The surface that this antibody Fv covers on CyaY, a bacterial iron-sulfur cluster assembly protein, is built mainly from two helix ends and the loops that follow them. One stretch is rich in aspartate and threonine, while the other runs from a pair of arginines into a largely nonpolar loop.

Target sequence: MTDTEFLDHAEKLLLAVEQGCDRINDTTDADLDAQRSGGMVTITFPNRSQIVINLQKPLHEIWMAAQSGGYHYRLEDGAWKDTKGDGEFFAALTRDASRQSGMPLVFSAS

Starting design: VH: QVQLVQSGAEVKKPGASVKVSCKASGYTITDYSMNWVRQATGQGLEWMGWMLKKRGHTGYAQKFQGRVTMTRNTSISTAYMELSSLRSEDTAVYYCARPTSYYGGKYYYGMDVWGQGTTVTVSS VL: QSVLTQPPSVSAAPGQKVTISCSGSSSDMELYFIYWYQQLPGTAPKLLIYSNSNRLSGIPDRFSGSKSGTSATLGITGLQTGDEADYYCGTIVASDQPYFVFGGGTKLTVL

All the structures and binding outcomes described here were computed, and none was measured. H: and L: mark the binder's heavy and light chains, and residues without a prefix belong to the target. Numbering is sequential along each chain and follows no antibody scheme.

## Step 1: L:I92T

With L:I92T, the binder's predicted hold on the target loosened sharply. In the starting design, this CDR-L3 isoleucine lay against M103 and P104. The variant could not be placed reliably, so I can only infer that a smaller, more polar threonine covered that nonpolar patch poorly.

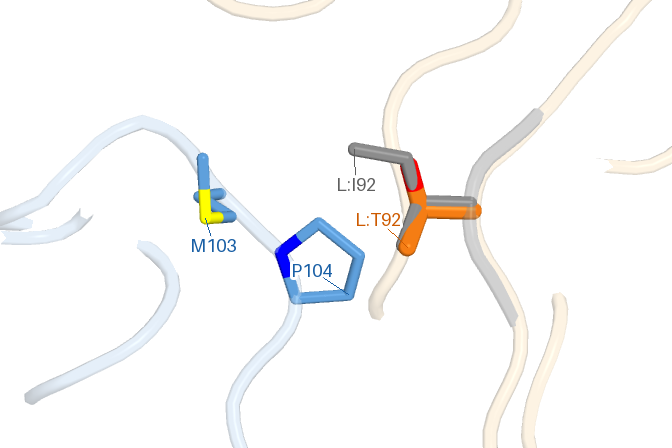
L:I92T laid onto the earlier design's pose beside M103 and P104, with the old side chain gray, the new one orange and target residues blue. Each close-up shows one of several predicted models, with close polar atoms joined by dashes; only those that persist from model to model count as bonds in the text.

## Step 2: H:P99T

With H:P99T in place, the binder appeared in the model to outbind the starting design, and it became the current lead. Neither residue at this CDR-H3 position kept a contact with the target, but H:Y107 now settled against P46 and N47. Removing the proline may have freed the loop to present that tyrosine.

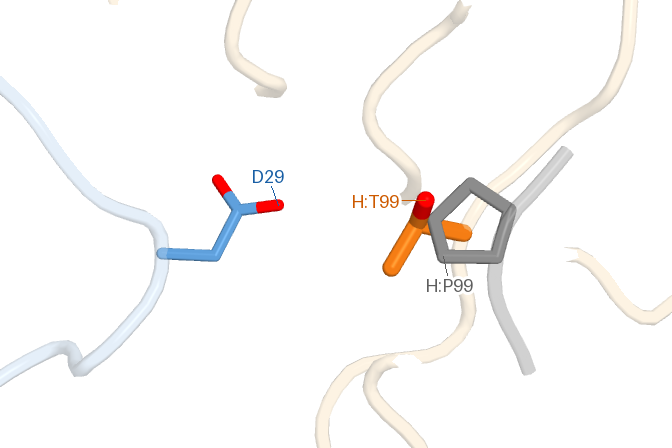
H:P99T, shown with target residue D29.

## Step 3: L:L31G and L:F33Y

When L:L31G and L:F33Y were made in CDR-L1, predicted binding went down steeply. L:L31 had rested on R95, whereas glycine only grazed S98 and P104. L:F33 had covered G102 and M103, and tyrosine kept only G102. Both mutations thinned the packing, so I cannot assign the loss to either alone.

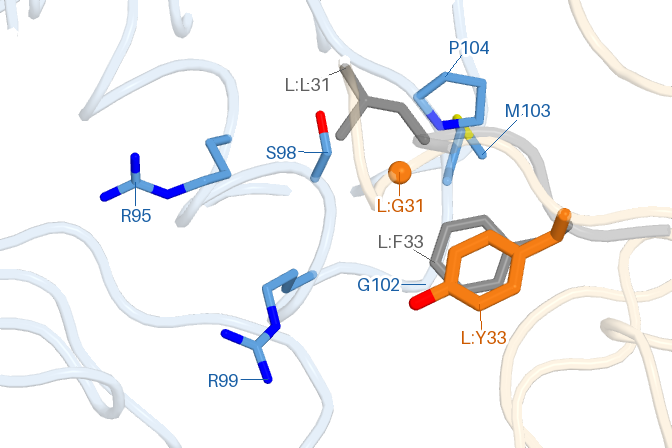
L:L31G and L:F33Y, with R95, S98 and G102 to P104 of the target.

## Step 4: H:Y107L and L:S95E

The model output for H:Y107L with L:S95E was impaired binding. In CDR-H3, H:Y107 had spanned P46, N47 and Q100 to G102, hydrogen bonding to the N47 side chain and the backbones of N47 and Q100. Leucine still touched P46, N47 and S101 but made none of those bonds. In CDR-L3, L:S95E gave up a glancing contact with V106. The tyrosine looked like the greater loss, although this step did not separate the two.

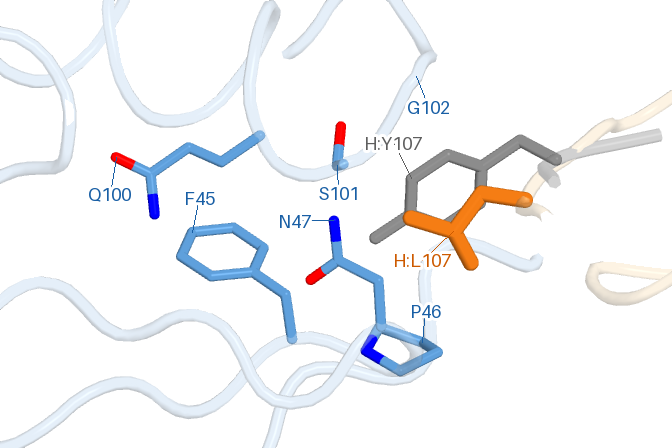
H:Y107L, with P46, N47 and Q100 to G102 of the target.

## Step 5: H:S33K

Relative to the current lead, H:S33K was predicted to bind worse. The CDR-H1 serine had hydrogen bonded to D29, which lysine hardly reached despite its complementary charge. H:L52 and H:K53 both gained contact with D29, without rescuing the variant. Perhaps the site could not comfortably seat so long a side chain.

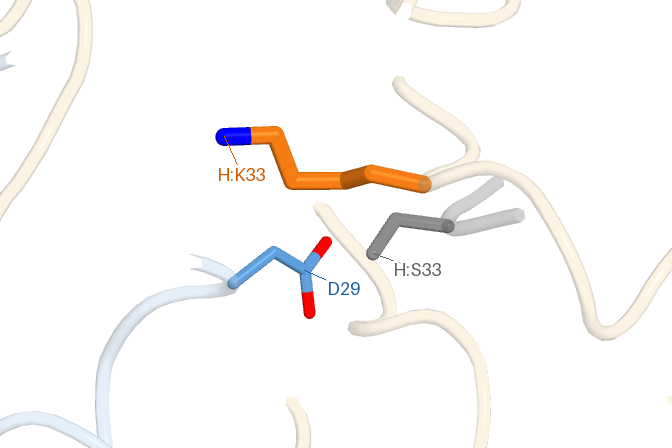
H:S33K beside target residue D29.

## Step 6: L:M29F

L:M29F made the computed interaction stronger than that of the current lead, and it was carried forward. Neither methionine nor phenylalanine at this CDR-L1 position steadily touched the target. Across the interface, H:K53 gained a backbone hydrogen bond to D29, but the contacts did not explain how the two changes were connected.

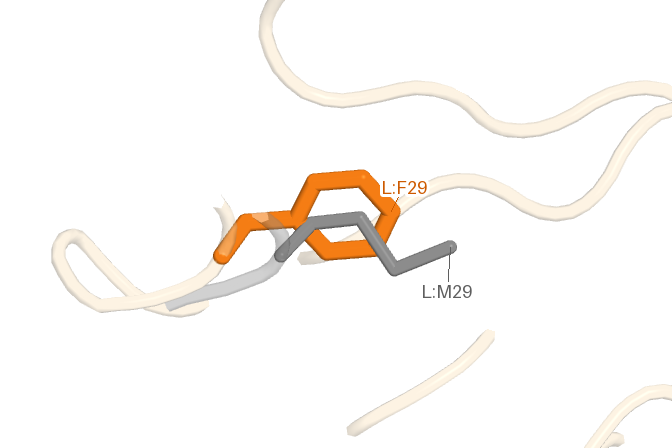
L:M29F, with no target residue near enough to draw.

## Step 7: H:L52R

With H:L52R, the modelled grip on the target loosened greatly. The CDR-H2 leucine had lain across T27, T28 and D29. Arginine stayed on the threonines and hydrogen bonded to the backbones of D26 and T27, but it left D29. H:K53 also lost its backbone bond to D29 and L:F33 came off S98, while H:Y109 gained a bond to the S101 backbone. The new polar contacts seemed a poor exchange for the leucine's fit.

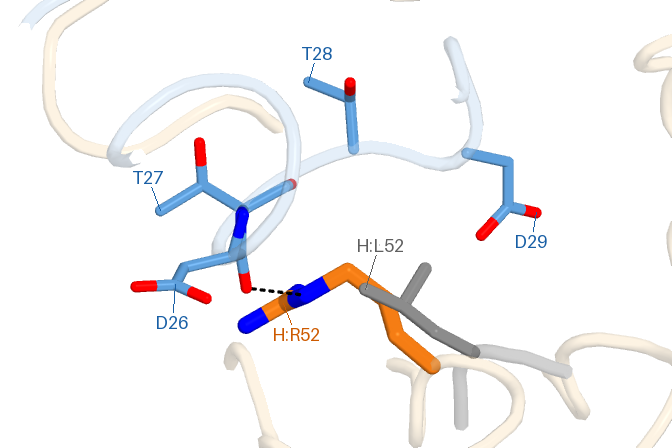
H:L52R, with target residues D26 to D29.

## Step 8: H:S33D and L:L31I

With H:S33D and L:L31I in place, the binder was predicted to underperform the current lead. Aspartate put a negative charge next to D29 where serine had offered a hydrogen bond, and the H:K53 backbone bond to D29 disappeared. The isoleucine kept R95 and added S98 and P104. Charge repulsion was the likelier cause, though neither mutation was tested alone.

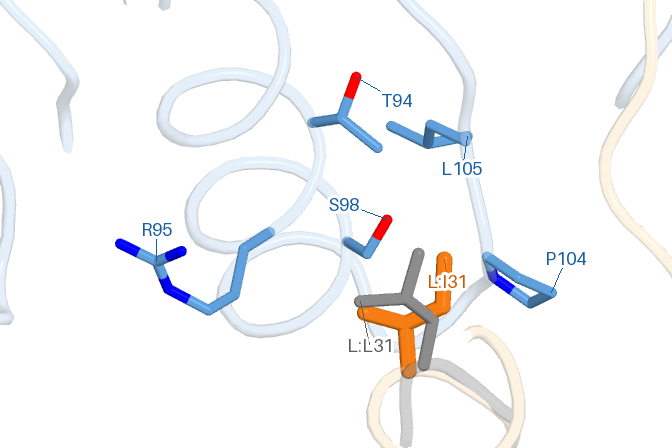
L:L31I, with target residues including R95, S98 and P104.

## Step 9: H:L52H and L:L31V

When H:L52H and L:L31V were introduced, computed binding fell a long way. H:L52 had covered T27 to D29 and L:L31 had leaned on R95, but the variant gave no trustworthy pose for comparison. A polar ring at the first site or a shorter side chain at the second could have spoiled the fit.

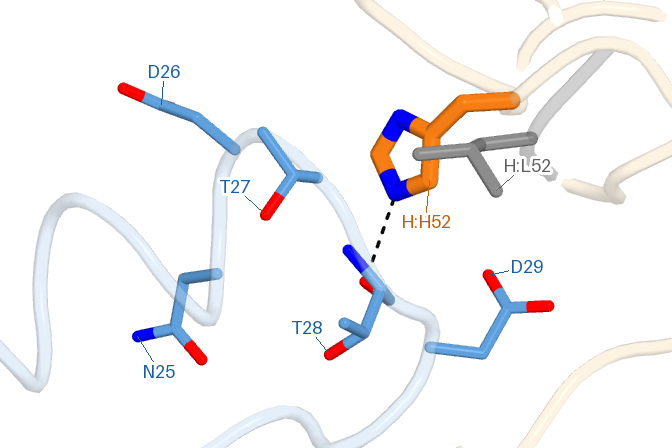
H:L52H, with target residues N25 to D29.

## Step 10: L:E30Q

For L:E30Q, the model returned essentially unaltered binding, and the mutation was not kept. The CDR-L1 glutamate had formed a salt bridge with R99, while glutamine made no lasting contact. Exposed ion pairs often barely repay the cost of shedding water, which may have been the case here.

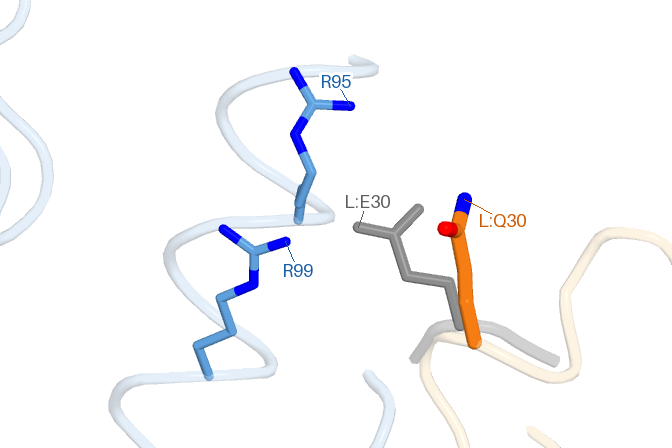
L:E30Q, with target residues R95 and R99.

## Step 11: L:I92P

Compared with the current lead, L:I92P was expected to bind far worse. Proline stayed on P104 but lost M103, and H:K53 lost its backbone bond to D29. Proline may also have distorted CDR-L3. Taken with the threonine result, this suggested that the position needed the nonpolar reach of isoleucine.

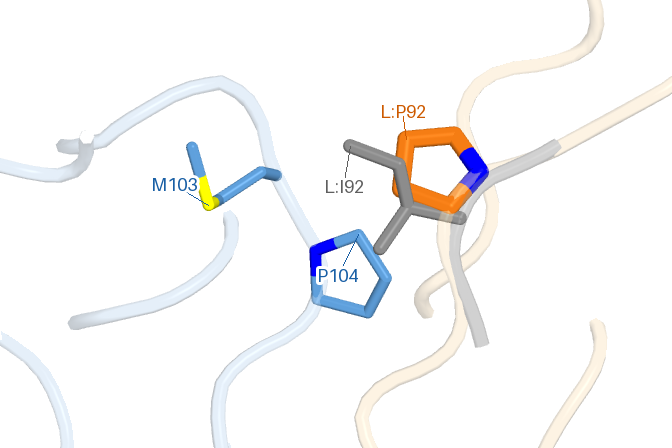
L:I92P beside target residues M103 and P104.

## Step 12: H:Y109W

H:Y109W made the predicted interaction weaker than that of the current lead. The CDR-H3 tyrosine had contacted D29, G102 and M103. Tryptophan retained these, reached A30 and hydrogen bonded to the backbones of S101 and G102. The contacts did not account for the decline, though the larger ring may have been awkward to accommodate.

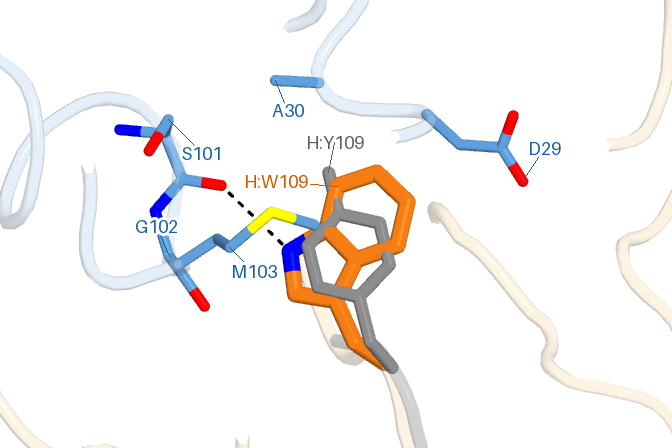
H:Y109W, with D29, A30 and S101 to M103 of the target.

## Step 13: H:Y32H and L:Y35L

With H:Y32H and L:Y35L, the computed hold on the target tightened greatly, and this variant became the current lead. Neither new residue, in CDR-H1 and CDR-L1 respectively, made a steady target contact, and of the old tyrosines only L:Y35 had brushed G102.

The gains lay elsewhere: H:Y107 hydrogen bonded to N47, L:F33 met P104, and L:S95 made a backbone hydrogen bond to R23. Meanwhile H:S33 lost its bond to D29. I suspect that a smaller side chain let neighboring loops settle, but either mutation, or both, could have been responsible.

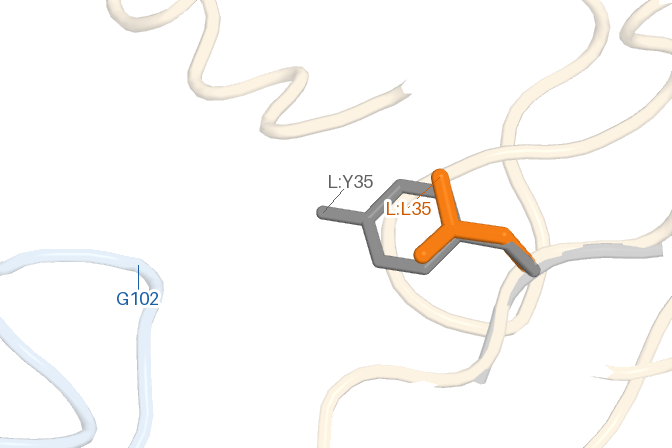
L:Y35L, shown with target residue G102.

## Step 14: L:D96T

With L:D96T in place, the binder appeared roughly to match the current lead in predicted binding, and the aspartate was retained. Threonine at this CDR-L3 position still lay against R23, but the salt bridge was gone, as was the L:S95 backbone bond. Those polar links to R23 apparently contributed little overall.

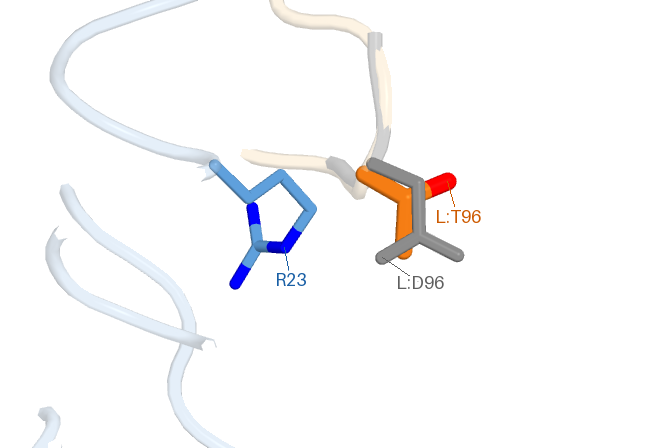
L:D96T beside target residue R23.

## Step 15: H:L52K and H:Y102T

Making H:L52K and H:Y102T sent predicted binding far down. The leucine had sat on T27 to D29 and the CDR-H3 tyrosine on P46 and N47, but the variant's placement was too uncertain to read new contacts. The result agreed with the earlier H:L52 replacements, although losing the aromatic ring may also have mattered.

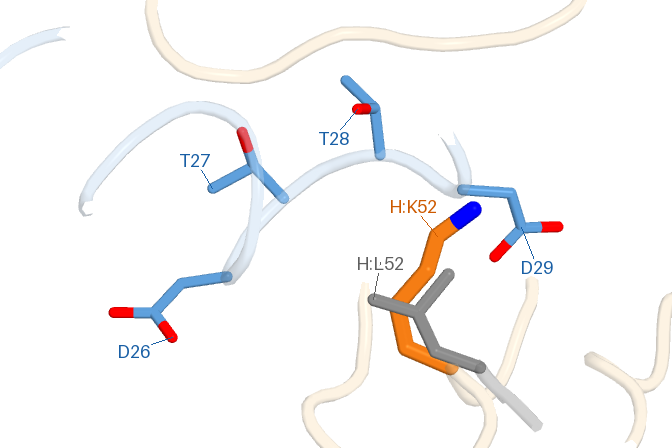
H:L52K, with target residues D26 to D29.

## Step 16: H:Y107H

The model output for H:Y107H was severely impaired binding. Histidine preserved much of the tyrosine's footprint, but it lost the packing against Q100 and exchanged the hydrogen bond to the N47 backbone for one to the S101 backbone. H:S33 regained its bond to D29. The penalty was larger than these shifts would suggest, and together with the leucine variant it hinted that tyrosine's full length mattered.

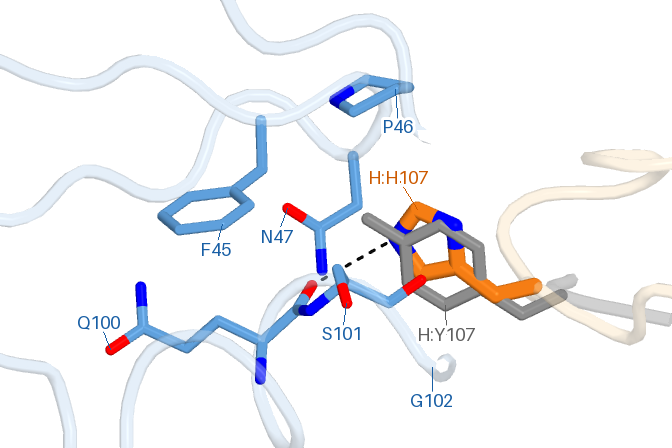
H:Y107H, with P46, N47 and Q100 to G102 of the target.

## Step 17: H:L52Q

Relative to the current lead, H:L52Q was predicted to bind worse. Glutamine replaced the packing across T27 to D29 with hydrogen bonds to the T28 backbone and to D29. H:W50 gained contact with T28 and D29, and H:S33 bonded to D29. Farther away, H:Y107 lost a bond to N47, L:F33 left S98, and L:S95 lost its bond to R23. Once again, polar contacts seemed unable to stand in for leucine.

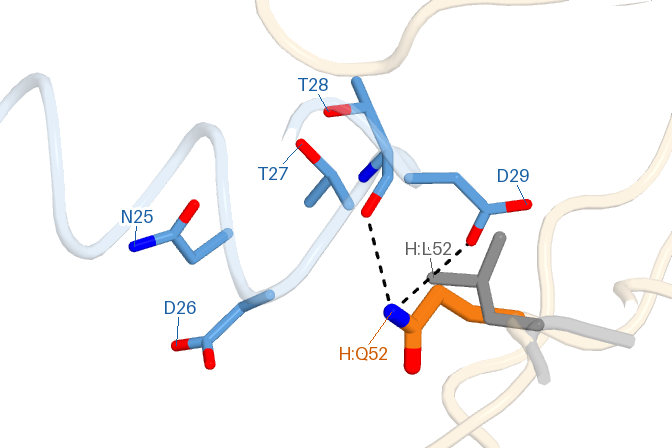
H:L52Q, with target residues N25 to D29.

## The final design and the target's preferences

The best design came from step 13 and carried H:Y32H, H:P99T, L:M29F and L:Y35L. It was predicted to bind far better than the start, with a confidently modelled interface.

Final design: VH: QVQLVQSGAEVKKPGASVKVSCKASGYTITDHSMNWVRQATGQGLEWMGWMLKKRGHTGYAQKFQGRVTMTRNTSISTAYMELSSLRSEDTAVYYCARTTSYYGGKYYYGMDVWGQGTTVTVSS VL: QSVLTQPPSVSAAPGQKVTISCSGSSSDFELYFILWYQQLPGTAPKLLIYSNSNRLSGIPDRFSGSKSGTSATLGITGLQTGDEADYYCGTIVASDQPYFVFGGGTKLTVL

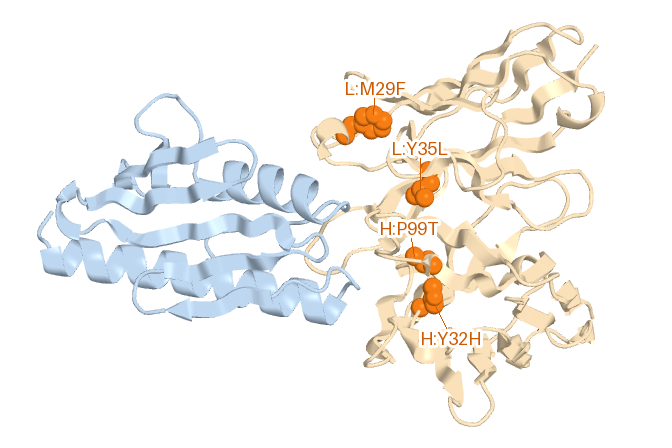
The whole final complex, with the target pale blue, the binder pale orange and the side chains that differ from the start as orange spheres.

The predictions favored leucine at H:52 across T27 to D29, isoleucine at L:92 against M103 and P104, and tyrosine at H:107 bridging P46 and N47 to the Q100 to G102 stretch. They also preferred tyrosine to tryptophan at H:109 and a small, neutral serine at H:33. L:L31, L:F33 and H:Y102 supplied further packing, though they were only changed in paired mutations. The salt bridges from L:E30 and L:D96 could each be given up at little predicted cost.

The changes to avoid, by these predictions, were polar or shorter replacements for the main nonpolar contacts and new charges at H:33 or H:52, even positive ones facing this acidic stretch. Added hydrogen bonds were a poor guide to the outcome. What the predictions favored was keeping the main contact residues and adjusting those around them, since none of the retained mutations made a steady contact with CyaY itself.